# Designing an antibody Fv against a gamma-glutamylcyclotransferase AIG2-like protein

The target is a gamma-glutamylcyclotransferase AIG2-like domain-containing protein from Halomonadaceae.

Target sequence: MHLRYLREAIADTPRVAVYGTLKQGFNNAHCLSGATLLGSDITPALTLYDIGPYPGAKWQPSKGVTIEVYRINVDHLAELDRLEDYRIDAPTEGEYVRQQITTRFSRAWVYLYNPSVVGKPAIYEGGWRMPNSRNVQPGR

Starting Fv, numbered sequentially along each chain: VH: QVQLQQWGAGLLKPSETLSLTCAVYGGFVLDYNWSWIRQPPGKGLEWIGEITHSGITKYNPSLKSRVTMSVDTSKNQFSLKVSSVTAADTAVYFCARAGYRRRAADVWGKGTTVTVSS VL: QSVLTQPPSASGTPGQRVSISCSGSSSNIGVNYVWWYQQLPGTAPKLLIFFDDKRPSGVPDRFSGSKSGTSASLAISGLRSEDEADYYCAALDSSLGYQVFGTGTKVTVL

The predicted pose of the binder on its target:
């Protein structure tokens, strides 16, 4: 429980950008229960990779990847860090690292995939979808 | 750094219940998933089970009917019980830190030798 | 249960390269990360490789991991007497829903 670090992170920005299983209609969306959806954005700064059960983002140019931006609190961030295996004491040893991205809703936290993506399908435009489903339309 | 210290009774008779405890230092039991792995003498590693930060368990099906894991947040510990032991349960038992998603054990306790007499 | 299969032993002389295979299936290695553990005699396993090919801090770069299809390999270059140990691969098996370990390989330094 790294409460001081979480409070500092939220003070820096209380927003998160999500591109995968945390999006509306996806299987981890419940981790953002009670958070405010600010809206969608399209970012050319990320390329997504299809890891299989979920995607991973790299800092690589794209033709525009869809993200959703939420305003969150300390409890949301704590749960997201656990879900994403973010290791504050050893960021490169976690499955994801938390970094910042500019969005049309100001700066937001975003989880970048640490492992190699060699041999993984790239998604240069649009969004990732669940392996057992076609596109899932979010609520409005 | 996270360190795991484990203890429990090392000599049991058949039909008794094995009970082991693992204490977490340098971290919190609520921050990760936790597992138990055993190794019979001269043999390989066998995954016993895993418990999530919220107390949800998953067990090796070959042991499922006899295994119980639990978490004690007030003591920062997690535990293993194996009921109705036999000689086949003789092994070194390790506690380990696991993680969410597809992460396997990354920090291990030193092991507790458990012998089930005849 | 799906078991990841390794050769029971491997050997080399100091300075040689030793490789250990780990054969799995499409439900484990084919879709999930491979982990490698070193177990020195009388000790607990220690994480050697994670996420297929990454090394924790403190693990020398003469240890390397790789994966192709449903098989993985651990390579030890510049073999040293201190590398004499048992080595295990591991992966989540998505069909079973839990972690499986390889059969283990005893490395002997001649």
């Amino acid at each position: 429980m790294h409460l001081r670090y979480l409070r500092e992170a939220i003070a820096d920005t209380p927003r998160v950008a999500v591109y995968g299983t945390l999006k509306q209609g996806f299987n981890n969306a419940h981790c953002l229960s009670g958070a405010t959806l600010l809206g969608s954005d399209i970012t050319p700064a990320l390329t997504l990779y299809d890891i299989g059960p979920y995607p991973g983002a790299k800092w690589q140019p794209s033709k525009g990847v869809t993200i959703e931006v939420y305003r969150i609190n300390v409890d949301h961030l704590a749960e997201l860090d656990r879900l994403e295996d973010y290791r504050i004491d050893a960021p490169t040893e976690g499955e994801y690292v938390r970094q910042q991205i500019t969005t049309r809703f100001s700066r937001a936290w975003v989880y970048l995939y640490n492992p190699s993506v060699v041999g993984k399908p790239a998604i240069y435009e649009g969004g990732w979808r669940m392996p057992n489903s076609r596109n899932v339309q979010p609520g409005r | 750094q996270v360190q795991l210290q484990q203890w429990g009774a090392g000599l049991l008779k058949p039909s008794e219940t094995l009970s082991l405890t693992c204490a977490v230092y340098g971290g919190f039991v609520l921050d990760y998933n936790w597992s138990w792995i055993r190794q019979p003498p001269g043999k390989g590693l066998e995954w016993i089970g895993e418990i999530t930060h919220s107390g949800i368990t998953k067990y090796n099906p070959s042991l499922k009917s006899r295994v119980t894991m639990s978490v004690d947040t007030s003591k920062n510990q997690f535990s293993l019980k194996v009921s109705s032991v036999t000689a086949a349960d003789t092994a070194v038992y390790f506690c380990a830190r696991a993680g969410y998603r597809r992460r396997a054990a990354d920090v291990w306790g030193k092991g507790t030798t458990v012998t089930v007499s005849s | 249960q799906s078991v990841l299969t390794q050769p029971p032993s491997a050997s080399g002389t100091p300075g040689q390269r030793v490789s250990i295979s780990c054969s799995g299936s499409s439900s484990n290695i084919g879709v999930n990360y491979v982990w490698w553990y070193q177990q020195l005699p009388g000790t607990a396993p220690k994480l050697l490789i994670f996420f297929d090919d990454k090394r924790p801090s403190g693990v020398p770069d003469r240890f390397s991991g790789s994966k192709s299809g449903t098989s993985a390999s651990l390579a030890i270059s510049g073999l040293r007497s201190e590398d004499e140990a048992d080595y295990y691969c591991a992966a989540l098996d998505s069909s079973l829903g839990y972690q499986v370990f390889g059969t283990g390989t005893k490395v002997t330094v001649l």

All structures and binding effects described here are computed predictions, not measurements.

## 1. Heavy-chain positions 30 and 100

Heavy-chain L30 in CDR-H1 touches target M1, and both it and Y100 in CDR-H3 hydrogen-bond to target R82. How does a design with L to G at position 30 and Y to V at position 100 compare with the start?

Result: It is predicted to outperform the start and becomes the template for further substitutions. G30 has no steady contact and V100 only grazes target R82 and L83, while the light chain gains contacts with target Y113, S116 and K120. Smaller side chains may let the Fv settle differently, though neither substitution can be credited alone.

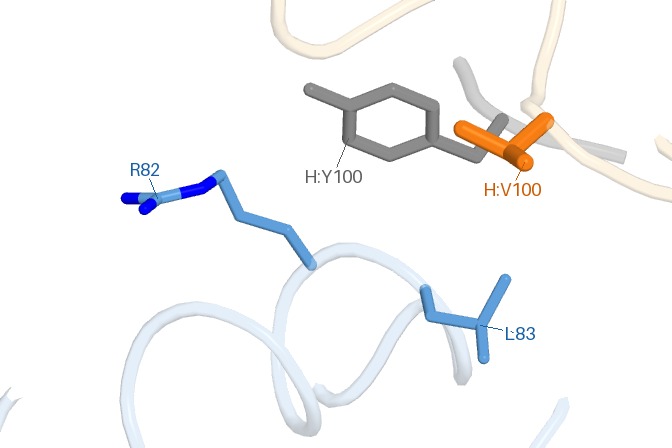
Heavy-chain Y (gray) to V (orange) at position 100, with target R82 and L83 (blue). The close-ups each come from a single predicted structure, whose polar contacts are dashed; some don't hold up in repeat predictions, and the text doesn't count them.

## 2. Heavy-chain position 99

Heavy-chain G99 in CDR-H3 makes no lasting target contact. What is the net effect of G to F at position 99?

Result: A net gain in predicted binding makes this the template. The ring lies against target D85, R87 and G94, probably filling space that glycine leaves empty.

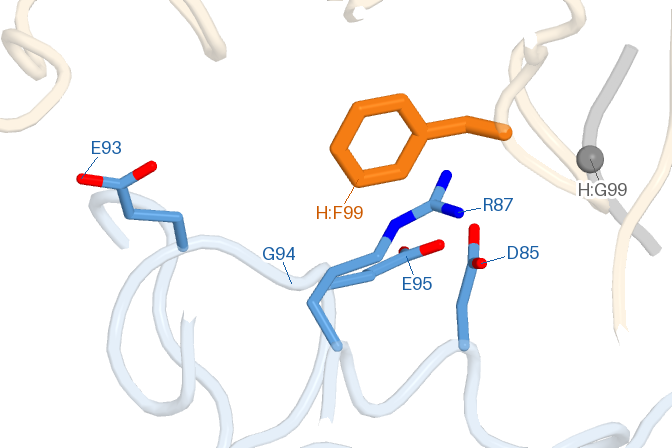
Heavy-chain G to F at position 99, with target D85, R87 and G94.

## 3. Heavy-chain position 28

Heavy-chain F28 in CDR-H1 now has no stable target partner. Does F to Y at position 28 make the binder stick better?

Result: No, predicted binding is worse, and the template stays. Y28 merely brushes target M1, which does not explain the loss.

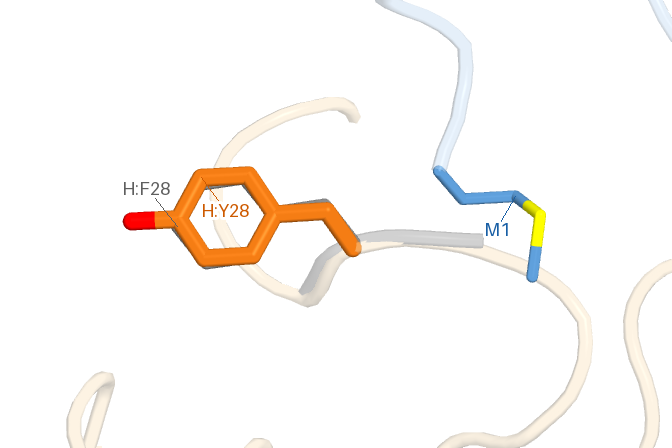
Heavy-chain F to Y at position 28, with target M1.

## 4. Heavy-chain position 28 and light-chain position 99

Like heavy-chain F28, light-chain Q99 in CDR-L3 lacks steady target contact. How does heavy-chain F to Y at position 28 fare alongside light-chain Q to L at position 99?

Result: The design is predicted to roughly match the template, which is kept. Neither new residue engages the target. Since Y28 alone is unfavorable, L99 may compensate indirectly.

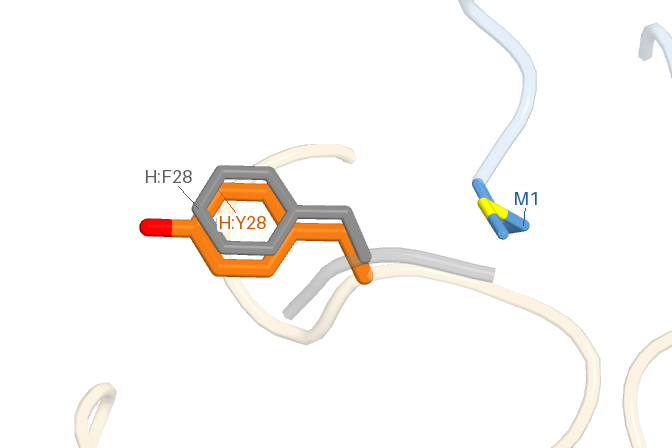
Heavy-chain F to Y at position 28 in this design, with target M1.

## 5. Heavy-chain positions 56, 99, 100 and 102

Heavy-chain I56 has no steady contact, F99 and V100 both touch target D85, and R102 bonds to target Y54, E95 and Y113. What is the net effect of I to S at position 56, F to H at 99, V to R at 100 and R to S at 102?

Result: A large net loss is predicted, so the template stands. No reliable binding arrangement emerges, plausibly because three contacting CDR-H3 residues change together.

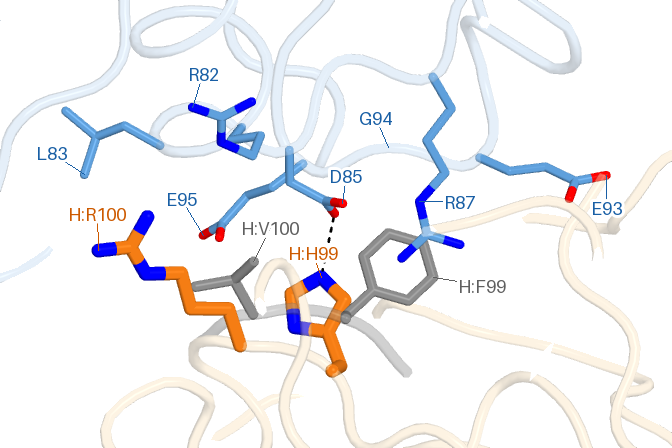
Heavy-chain F to H at position 99 and V to R at 100, with target R82, D85 and R87.

## 6. Heavy-chain positions 32, 97 and 101 and light-chain position 33

Heavy-chain Y32 hydrogen-bonds to target H2, while R97 and R101 form salt bridges with target D89 and E84, respectively. Light-chain Y33 contacts target Y113, P115 and S116. Does binding improve with heavy-chain Y to K at position 32, R to D at 97 and R to W at 101, plus light-chain Y to T at 33?

Result: No, predicted binding is far worse, and the design is dropped. The Fv cannot be placed with confidence. Losing salt bridges and aromatic contacts together is a likely cause.

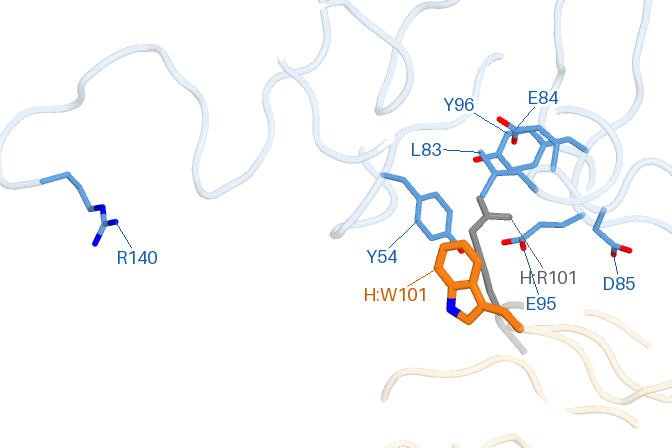
Heavy-chain R to W at position 101, with target Y54, L83 and E84.

## 7. Heavy-chain positions 28, 54 and 103 and light-chain position 54

Heavy-chain F28, S54 and R103 lack steady contacts, while light-chain K54 in CDR-L2 rests on target P115. How does the binder fare with heavy-chain F to Y at position 28, S to R at 54 and R to K at 103, plus light-chain K to R at 54?

Result: It is expected to outperform the template and replaces it. Heavy-chain Y28 touches target M1, heavy-chain R54 pairs with target E79, and K103 stays unengaged. Light-chain R54 hydrogen-bonds to the backbone of target T92 and N114, which suits arginine's multiple donors. Any of these contacts may contribute.

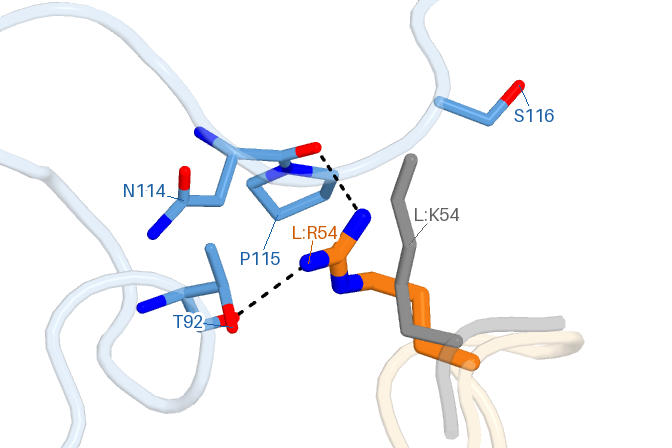
Light-chain K to R at position 54, with target T92, N114 and P115.

## 8. Heavy-chain positions 54, 99 and 100

Heavy-chain R54 pairs with target E79, F99 covers target D85, R87, G94 and E95, and V100 meets target D85. What is the net effect of R to S at position 54, F to H at 99 and V to R at 100?

Result: The predicted net loss is large, and the template is retained. S54 loses the salt bridge, and H99 keeps target D85 and E95 but gives up R87 and G94. R100 reaches target E79 but lies beside the positive target R82. Reduced packing and charge repulsion may both matter.

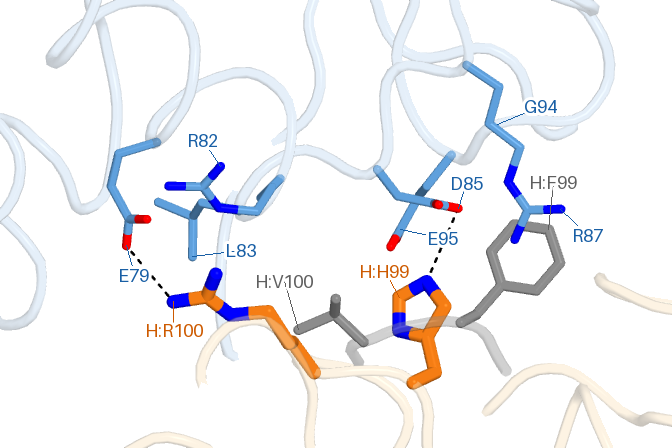
Heavy-chain F to H at position 99 and V to R at 100, with target E79, R82, D85 and E95.

## 9. Heavy-chain position 100

Heavy-chain V100 sits against target D85 and hydrogen-bonds to it through its own backbone. Does V to Q at position 100 tighten binding?

Result: No, modelled binding weakens, so valine stays. Q100 only skims target R82, L83 and D85. Together with the tyrosine and arginine designs, this suggests that a compact, nonpolar side chain fits best.

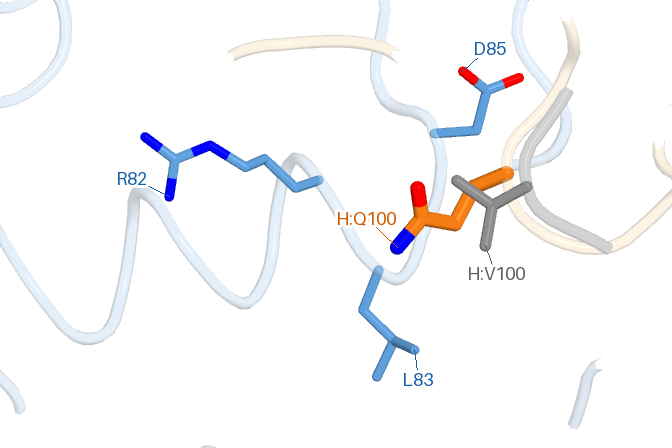
Heavy-chain V to Q at position 100, with target R82, L83 and D85.

## 10. Heavy-chain positions 31 and 101

Heavy-chain D31 bonds to target M1 and R82, while R101 leans on target Y54 and pairs with target E84. How does a design with D to Q at position 31 and R to V at 101 compare?

Result: Predicted binding about matches the template, which remains. Q31 hydrogen-bonds to target H2 and A78, and V101 still touches target Y54. New bonds, including one from heavy-chain R97 to target D89, may offset the lost salt bridges.

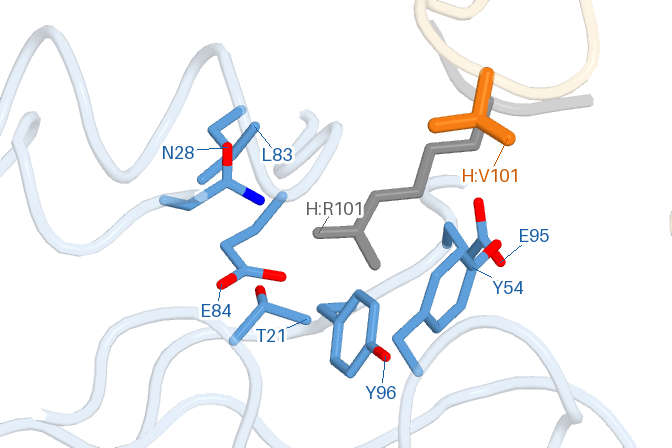
Heavy-chain R to V at position 101, with target Y54 and E84.

## 11. Light-chain positions 33 and 50

Light-chain Y33 in CDR-L1 contacts target Y113, P115 and S116, and framework F50 lies on target E93. What is the net effect of Y to H at position 33 and F to P at 50?

Result: Computed binding falls sharply, leaving the template unchanged. H33 keeps only the hydrogen bond to target Y113, P50 loses contact, and the Fv shifts. The larger aromatic rings probably help seat the light chain, and proline may also distort the framework.

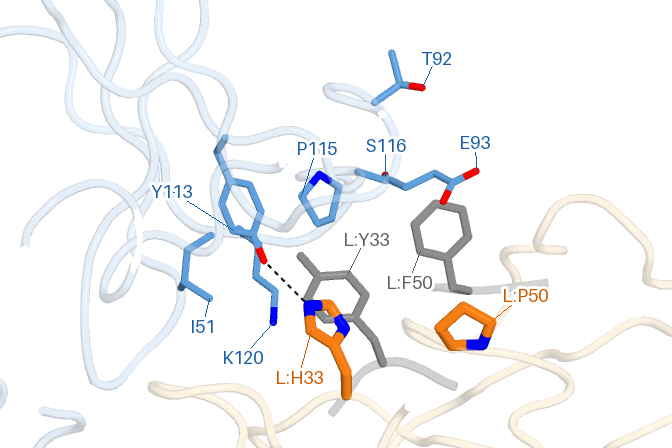
Light-chain Y to H at position 33 and F to P at 50, with target E93, Y113 and P115.

## 12. Heavy-chain positions 52 and 58 and light-chain position 31

Heavy-chain T52 and K58 in CDR-H2 and light-chain V31 in CDR-L1 have no persistent target contacts. Does the binder hold better with heavy-chain T to D at position 52 and K to N at 58, plus light-chain V to G at 31?

Result: Yes, predicted binding improves, giving a new template. Of the three, only D52 reaches the target, lightly touching R82. Heavy-chain N33 gains a hydrogen bond to that arginine, although heavy-chain R54 loses target E79. A less positive CDR-H2 may suit target R82.

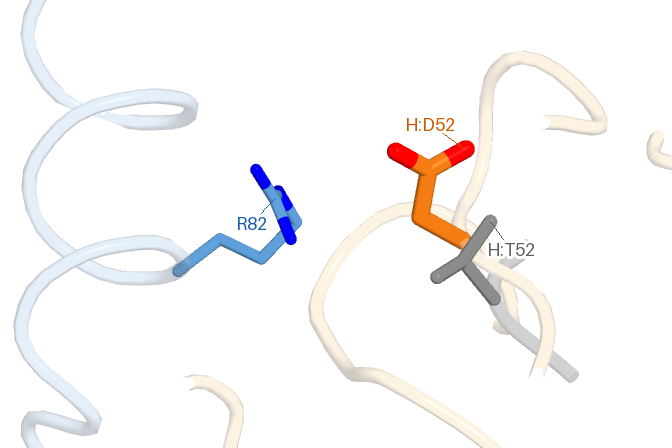
Heavy-chain T to D at position 52, with target R82.

## 13. Heavy-chain position 103 and light-chain position 51

Heavy-chain K103 sits near the similarly charged target R140, and light-chain F51 in CDR-L2 rests on target E95 and P115. How does heavy-chain K to W at position 103 fare with light-chain F to N at 51?

Result: The design is predicted to fall far below the template and is set aside. Its binding geometry is uncertain. Lost phenylalanine packing, added tryptophan bulk or both could be responsible.

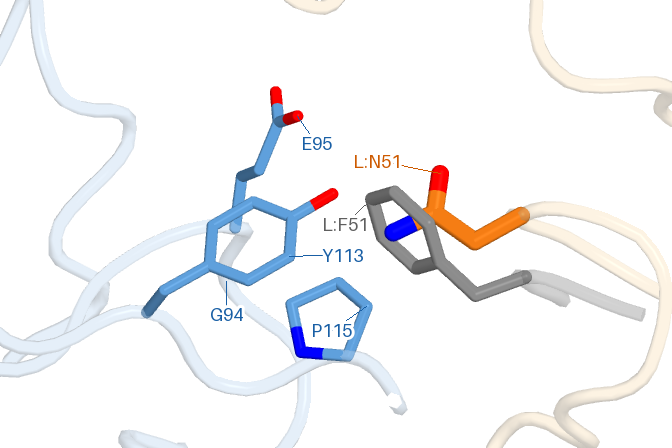
Light-chain F to N at position 51, with target E95 and P115.

## 14. Heavy-chain position 102 and light-chain position 99

Heavy-chain R102 hydrogen-bonds to target Y54 and pairs with target E95, while light-chain Q99 has no steady partner. What is the net effect of heavy-chain R to Q at position 102 with light-chain Q to L at 99?

Result: A net gain is predicted, and both substitutions are kept. Q102 preserves the hydrogen bond without the salt bridge, L99 remains unengaged, and heavy-chain Y28 regains contact with target M1. These contacts do not clearly explain the gain.

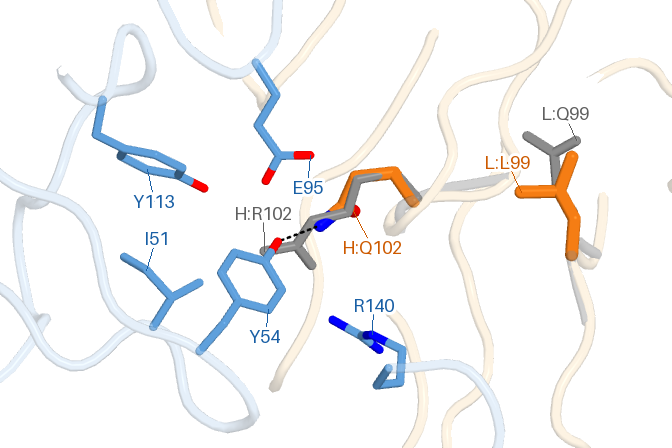
Heavy-chain R to Q at position 102 and light-chain Q to L at 99, with target Y54 and E95.

## What the target wants

Design 14 is the best overall, with far better predicted binding than the start.

Final sequences: VH: QVQLQQWGAGLLKPSETLSLTCAVYGGYVGDYNWSWIRQPPGKGLEWIGEIDHRGITNYNPSLKSRVTMSVDTSKNQFSLKVSSVTAADTAVYFCARAFVRQKAADVWGKGTTVTVSS VL: QSVLTQPPSASGTPGQRVSISCSGSSSNIGGNYVWWYQQLPGTAPKLLIFFDDRRPSGVPDRFSGSKSGTSASLAISGLRSEDEADYYCAALDSSLGYLVFGTGTKVTVL

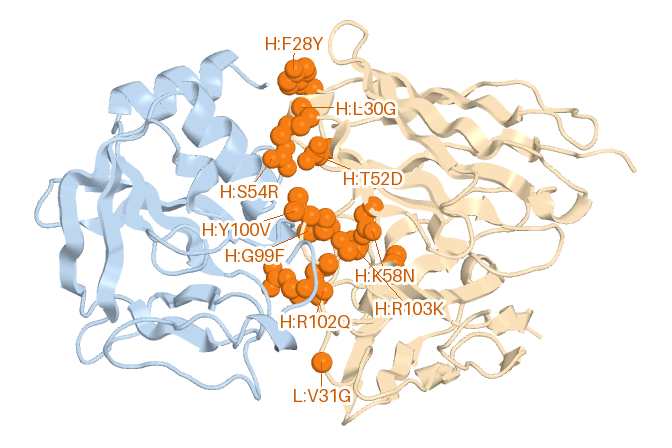
The final complex, with the target pale blue, the binder pale orange and side chains that differ from the start as orange spheres.

In the heavy chain, the predictions most clearly favor phenylalanine at position 99, against target D85, R87, G94 and E95, and a compact valine at 100, beside target L83 and D85. Around them, heavy-chain D106 pairs with target R87, and R101 with target E84, although valine at 101 is tolerated alongside Q31. Heavy-chain position 102 can hydrogen-bond to target Y54 without carrying a charge.

In the light chain, they favor large aromatic residues at positions 33, 50 and 51, covering target E93, E95, Y113 and P115. The best design also has arginine at light-chain position 54, bonding to the target backbone.

The predictions argue against long polar or positive side chains at heavy-chain position 100, and against combinations that strip the light-chain aromatics or replace several contacting CDR-H3 residues at once.